Point mutations in a nanobody designed against Cas2

The target was the CRISPR-associated endoribonuclease Cas2 from Candidatus Saccharibacteria.

Target sequence: MRMIIFFDLPMTNANERKTYATFRKRLTQEGFVMMQQSVYTKLVLNSTNEKSTHDRIKKIIPENGIVQLLTVTENQFASMEYLAGKYDELSIQNTDRTVIL

Starting nanobody, numbered sequentially rather than by an antibody scheme: QVQLQESGGGLVQAGGSLRLSCTTSGFTSNTFQISWFRQAPGEEREFVGAIRWISGRTDYADSVKGRFTISRDNAKNTFYLQMNSLKTEDTAVYYCAAVVSNPADLSDDYFTYYWGQGTQVTVSS

Backbone model:
């Protein structure tokens, strides 16, 4: 199973910047990895691990903004297509590596 | 690397309108938002508004809500600040800034600001 978190937090002042950075840090501590800006993913092995992760995430949700969670199968996640644009993602395996065999 | 250039400043009468442009280059996947700030002589730099790079979410300071609108043209790498119903209090140097994240940084310094050079807006009575 793959957990995907999408978030959109306000960013108009120093406190809101800190809230964004803190929430991101907490997600990383929970084993989430950045897929793209404000979108984080975690591989979970079973429903018990998903449930416990979900419960911990609920405790750290920022007061303001939007936070969405979607859990998909690994086949669904692996089927993801880039229909337009690609990021040089820091948290996803780089697919532009030179093939040196 | 990120570069910003403001344009479109000038002299305008109170009640009038002006559109500022922010032409941008050198953006990466870490670009988070484009923000507009202003600074009157002897004052601190004041937040005006922002547009989120990916979602397009906009936020505005209370002093400009309903009068100023931020938009973008992705084909031109340009962001606009449409200023309507201008007041003499809106007289300032206007700056655009790119807010860029540092994904490797887990501290409160996760965001870095890159500033344009500014454009003067003068509102006469």
């Amino acid at each position: 199973m793959r957990m995907i978190i999408f978030f959109d937090l306000p960013m108009t002042n120093a406190n809101e910047r800190k809230t964004y950075a803190t929430f991101r840090k907490r997600l990383t501590q929970e084993g989430f990895v950045m897929m793209q800006q404000s979108v984080y993913t975690k591989l979970v092995l079973n429903s018990t691990n998903e449930k416990s992760t979900h419960d911990r995430i609920k405790k750290i949700i920022p007061e303001n903004g939007i936070v969405q969670l979607l859990t998909v199968t690994e086949n669904q996640f692996a089927s993801m297509e880039y229909l337009a644009g690609k990021y040089d993602e820091l948290s996803i395996q780089n697919t532009d590596r030179t093939v040196i065999l | 690397q990120v570069q910003l250039q403001e344009s479109g400043g000038g002299l305008v009468q109170a009640g009038g309108s002006l559109r500022l442009s922010c032409t941008t280059s050198g953006f990466t996947s870490n670009t988070f938002q484009i923000s507009w700030f202003r600074q009157a002589p002897g004052e601190e730099r004041e937040f005006v508004g922002a547009i989120r790079w990916i979602s397009g979410r906009t936020d505005y300071a209370d002093s400009v809500k309903g009068r100023f609108t931020i938009s973008r043209d992705n084909a031109k790498n340009t962001f606009y600040l449409q200023m309507n119903s201008l007041k003499t209090e809106d007289t300032a140097v206007y700056y655009c800034a790119a807010v860029v994240s540092n994904p490797a940084d887990l501290s409160d310094d996760y965001f870095t600001y890159y500033w344009g050079q500014g454009t003067q807006v003068t509102v006469s009575s």

Every structure and binding effect here was computed, and none was measured.

We began with S101D in the binder's CDR3, which appeared detrimental to predicted binding. S101 had formed a hydrogen bond with target Q37, and with aspartate the nanobody could not be placed reliably. A negative charge may have been unwelcome where a neutral hydroxyl had sat. The starting design remained the current lead.

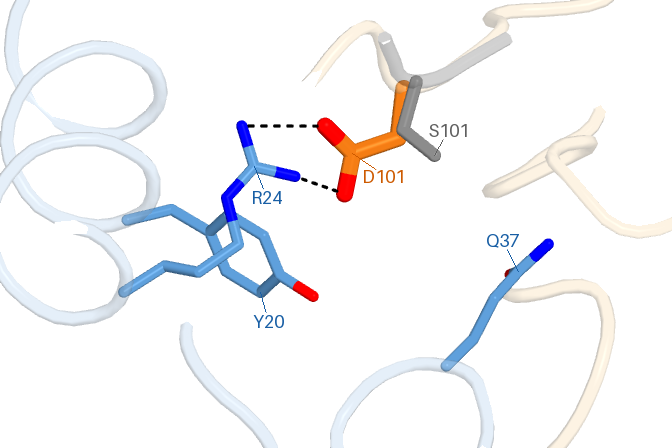
S101D, with the old side chain in gray, the new one in orange, and target Y20, R24 and Q37 in blue. Each close-up shows one of several predicted models, with close polar atoms joined by dashes; the discussion ignores those that don't recur across predictions.

With I54S in CDR2, the modelled association with Cas2 seemed to hold. The isoleucine had only grazed target Q37, so there was probably little to lose when serine found no lasting partner. Binder R57 gained a salt bridge to target D8, but without an overall benefit the mutation was left behind.

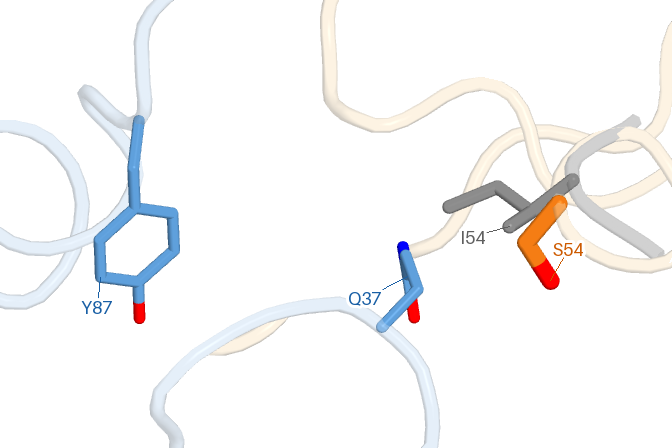
I54S, shown with target Q37 and Y87.

Predicted binding deteriorated after R52Q, also in CDR2. The arginine had made a salt bridge with target D8 and a hydrogen bond to the backbone of target L9. Glutamine is shorter and uncharged, so it presumably could not stand in. This variant gave no trustworthy binding geometry and was dropped.

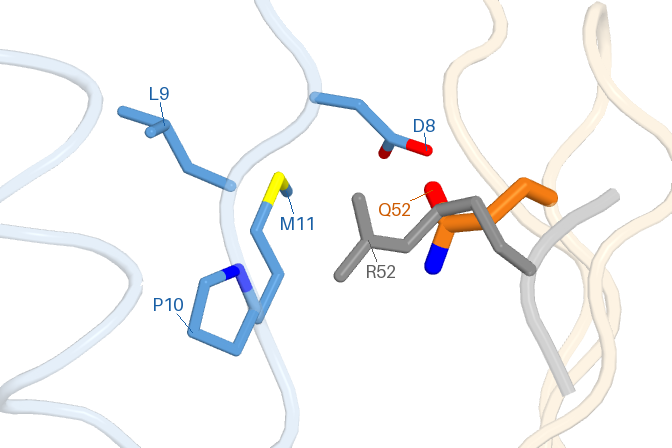
R52Q, shown with target D8, L9, P10 and M11.

D105V in CDR3 appeared beneficial to computed binding. Both residues hydrogen-bonded to target R24 through their backbone, so the local contact did not explain the gain. Elsewhere, the backbone of binder T31 picked up a hydrogen bond to target Q37, and binder R57 formed a salt bridge with target D8. Valine may have acted indirectly, by changing how the loop settled. This variant became the current lead.

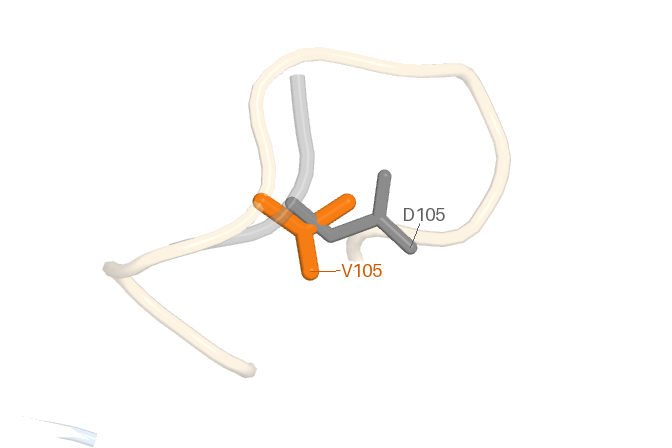
D105V, with no target residue near enough to be drawn.

With D59S in CDR2, the predicted association was about the same. D59 had rested against target T12, whereas the smaller serine made no persistent contact. Neither that touch nor the negative charge seemed essential, and the current lead stayed as it was.

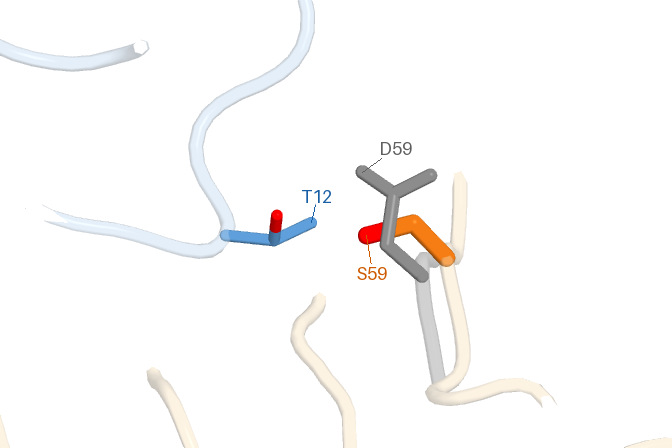
D59S, shown with target T12.

Modelled binding deteriorated sharply after P103R in CDR3. The proline had lain against target M34 while its backbone hydrogen-bonded to target R24. With arginine, no dependable complex emerged. Proline's rigid ring may have shaped the loop for these contacts, and a long cationic side chain would seem a poor neighbor for a methionine and another arginine. P103 was retained.

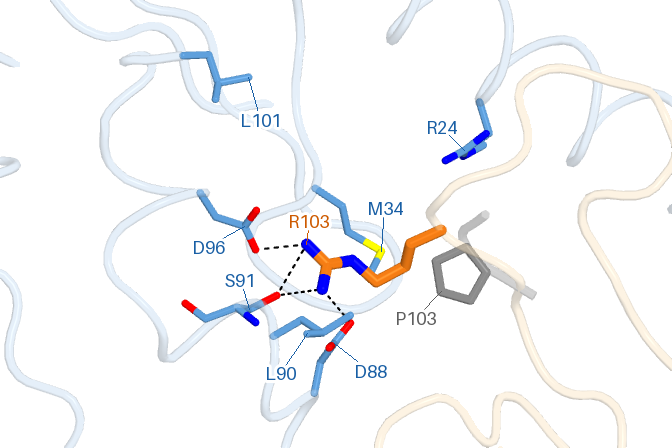
P103R, shown with target residues including R24 and M34.

F111M, further along CDR3, appeared strongly detrimental to predicted binding. The phenylalanine had nestled against target M11 and Y20, and without it the nanobody's placement became uncertain. Methionine is hydrophobic too, which suggested that this patch needed the breadth and stiffness of a ring. The mutation was discarded.

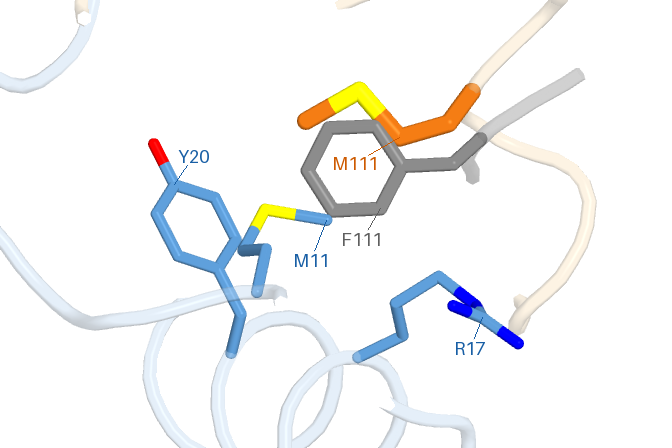
F111M, shown with target M11, R17 and Y20.

With Y110M, next door, the computed association seemed to improve. The tyrosine had leaned on target Y20 and R24, and methionine kept both while also reaching A21. A slim, flexible side chain perhaps followed this helical surface more closely. In CDR2, R52 now pressed against target D8, S55 hydrogen-bonded to it, and R57 met target I66. Binder S29 lost its backbone hydrogen bond to target Q37, and binder L106 left target T28. The current lead now carried D105V and Y110M.

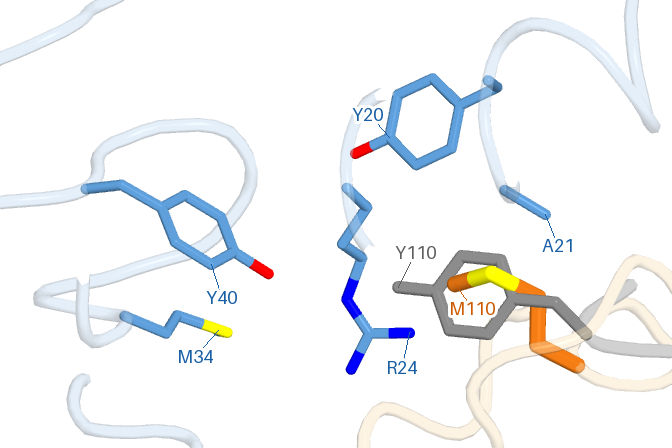
Y110M, shown with target residues including Y20, A21 and R24.

Predicted binding of Cas2 weakened after N102F in CDR3. The asparagine had only brushed target R24, and phenylalanine found no stable contact. The nanobody also shifted on the target, and binder R52 lost its packing against target D8. The bulky ring seemed to disturb the fit without offering anything in return, and it was not kept.

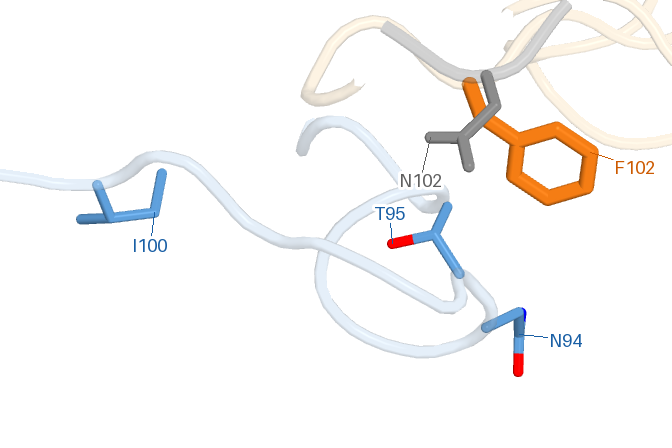
N102F, shown with target N94, T95 and I100.

F32M in CDR1 appeared inconsequential for modelled binding. Like the phenylalanine, methionine sat against target M11 and Y20. It also touched target Q37, although binder T31 lost its backbone hydrogen bond to that residue. Unlike position 111 on the same patch, position 32 apparently needed nonpolar bulk more than a ring. The current lead kept F32.

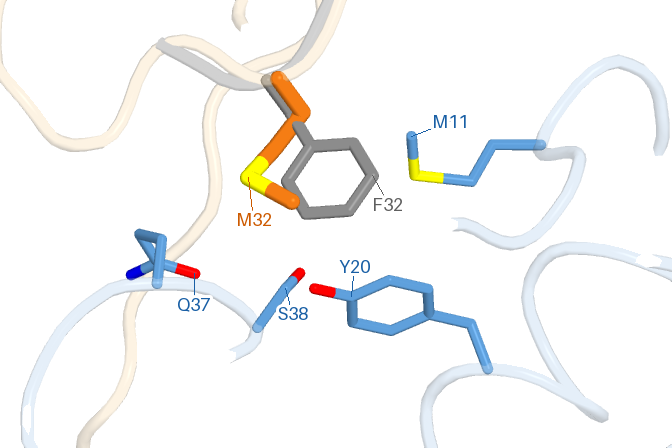
F32M, shown with target M11, Y20, Q37 and S38.

With D59I in CDR2, the predicted association seemed to deteriorate. Isoleucine kept the aspartate's contact with target T12 and added P10, but its neighbors in the loop suffered. R52 lost its packing against target D8, S55 its hydrogen bond to D8, and R57 its contact with target I66. Since serine had been tolerated, branched hydrophobic bulk was a likelier cause than the missing charge. The variant was set aside.

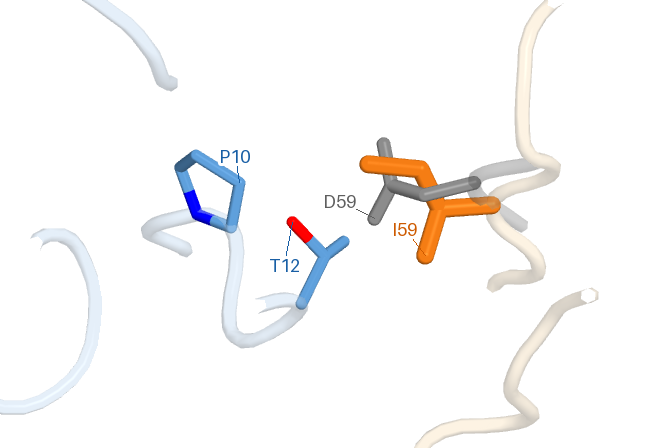
D59I, shown with target P10 and T12.

Computed binding remained comparable after N30Y in CDR1. In the current lead, N30 only skimmed target Q37. Tyrosine reached target M34, while binder I54 came away from Q37. The gain and the loss may have cancelled out, and the mutation was not carried forward.

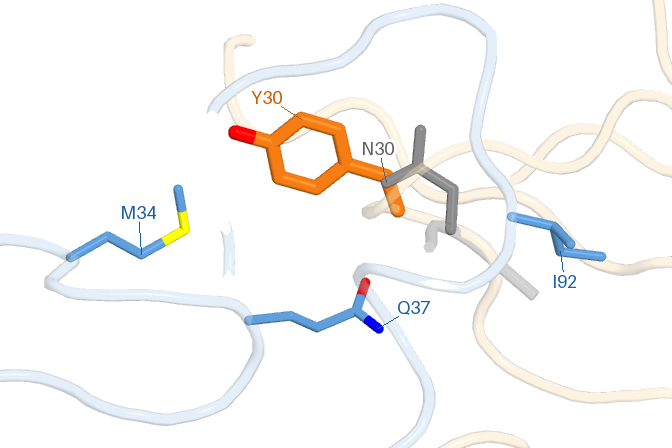
N30Y, shown with target M34, Q37 and I92.

Y113V in CDR3 appeared highly detrimental to predicted binding. The tyrosine had both lain against target R17 and hydrogen-bonded to it, whereas valine scarcely reached it. The nanobody moved, separating binder R57 from target I66 and breaking the hydrogen bond from binder S101 to target Q37. New contacts from binder S29, V99 and D108 to target Q37, R17 and K18, respectively, did not compensate. A substantial contact with R17 seemed to help orient the binder, and Y113 stayed.

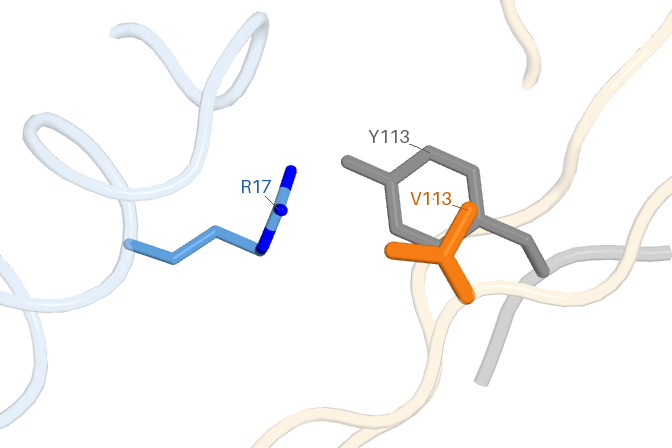
Y113V, shown with target R17.

With R52S in CDR2, the modelled association seemed to deteriorate severely. In the current lead, R52 packed against target D8 and L9, hydrogen-bonded to their backbones and formed a salt bridge with D8. The serine variant yielded no convincing arrangement of the complex. Together with R52Q, this suggested that a neutral polar group could not replace arginine's reach and charge, and the arginine remained.

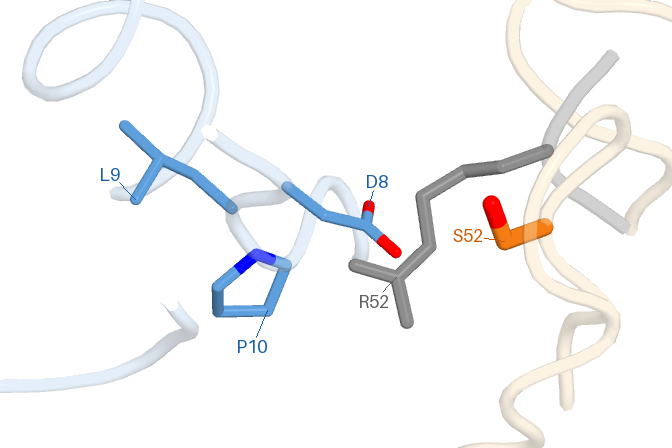
R52S, shown with target D8, L9 and P10.

Predicted binding improved after V99L in CDR3. Valine had touched target M11, and the longer leucine spanned both M11 and R17. Binder S101 lost its hydrogen bond to target Q37, and binder Y113 let go of R17 altogether. Leucine may have taken over the tyrosine's job there, which would explain why losing that contact was tolerable here but costly in Y113V. V99L joined the current lead.

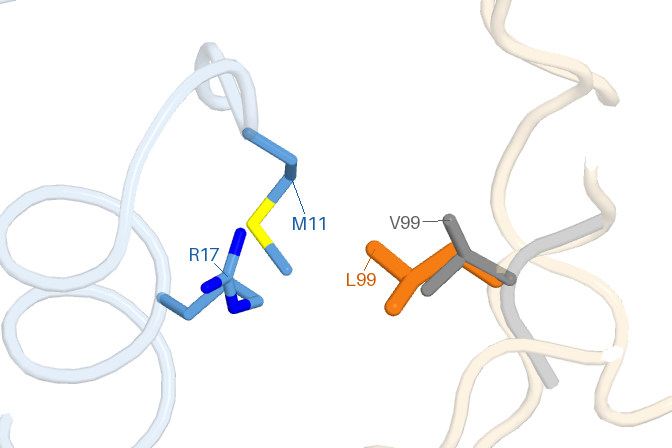
V99L, shown with target M11 and R17.

S55R in CDR2 appeared detrimental to computed binding. The serine had hydrogen-bonded to target D8. Arginine might have been expected to form a salt bridge, but it merely lay against the aspartate, and a regained backbone hydrogen bond from binder S29 to target Q37 did not make up the difference. A small, well-placed hydroxyl probably suited this spot better than extra charge, and S55 was kept.

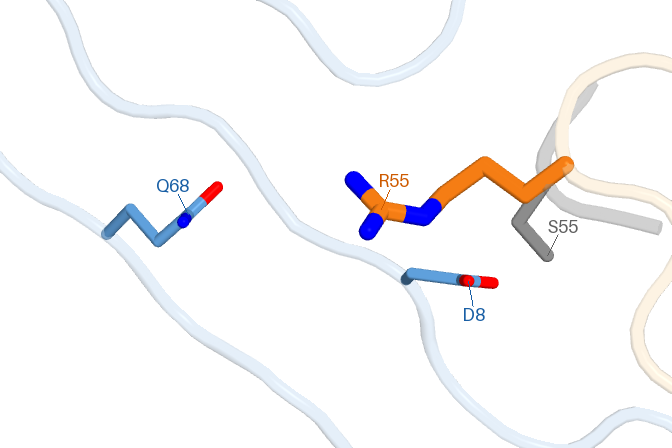
S55R, shown with target D8 and Q68.

The best design overall combined V99L, D105V and Y110M. It was predicted to bind far better than the starting nanobody, with moderate confidence in the modelled interface.

Final sequence: QVQLQESGGGLVQAGGSLRLSCTTSGFTSNTFQISWFRQAPGEEREFVGAIRWISGRTDYADSVKGRFTISRDNAKNTFYLQMNSLKTEDTAVYYCAALVSNPAVLSDDMFTYYWGQGTQVTVSS

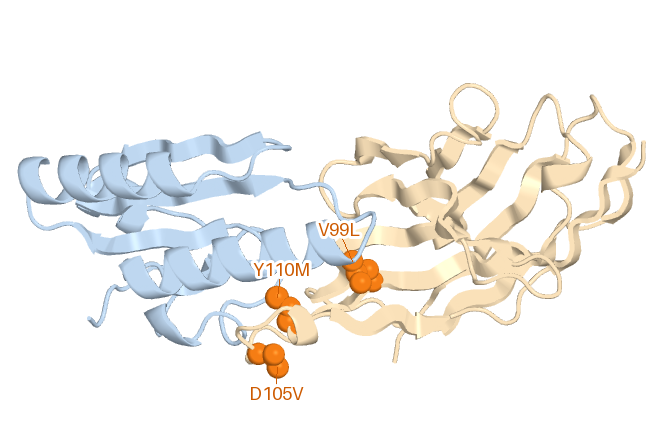
The whole final complex, with the target in pale blue, the binder in pale orange, and the side chains that differ from the start as orange spheres.

So what did this target want from a binder? Around target D8, the predictions favored arginine at binder position 52 and a small hydrogen-bonding side chain at 55. Over target M11, R17 and Y20, they favored an aromatic ring at 111 and leucine at 99, and accepted either phenylalanine or methionine at 32. Tyrosine at 113 mattered greatly, at least while 99 was valine. Along the target helix bearing Y20, A21 and R24, they preferred a flexible methionine at 110, with proline at 103 and valine at 105 offering their backbones to R24, and the proline also covering target M34.

Binder positions 30 and 54 tolerated the substitutions tried, and 59 accepted serine. The predictions argued against aspartate at 101, arginine at 55 or 103, and hydrophobic bulk at 59 or 102. Above all, they favored preserving R52, P103 and F111 while refining the fit of the nonpolar side chains in CDR3.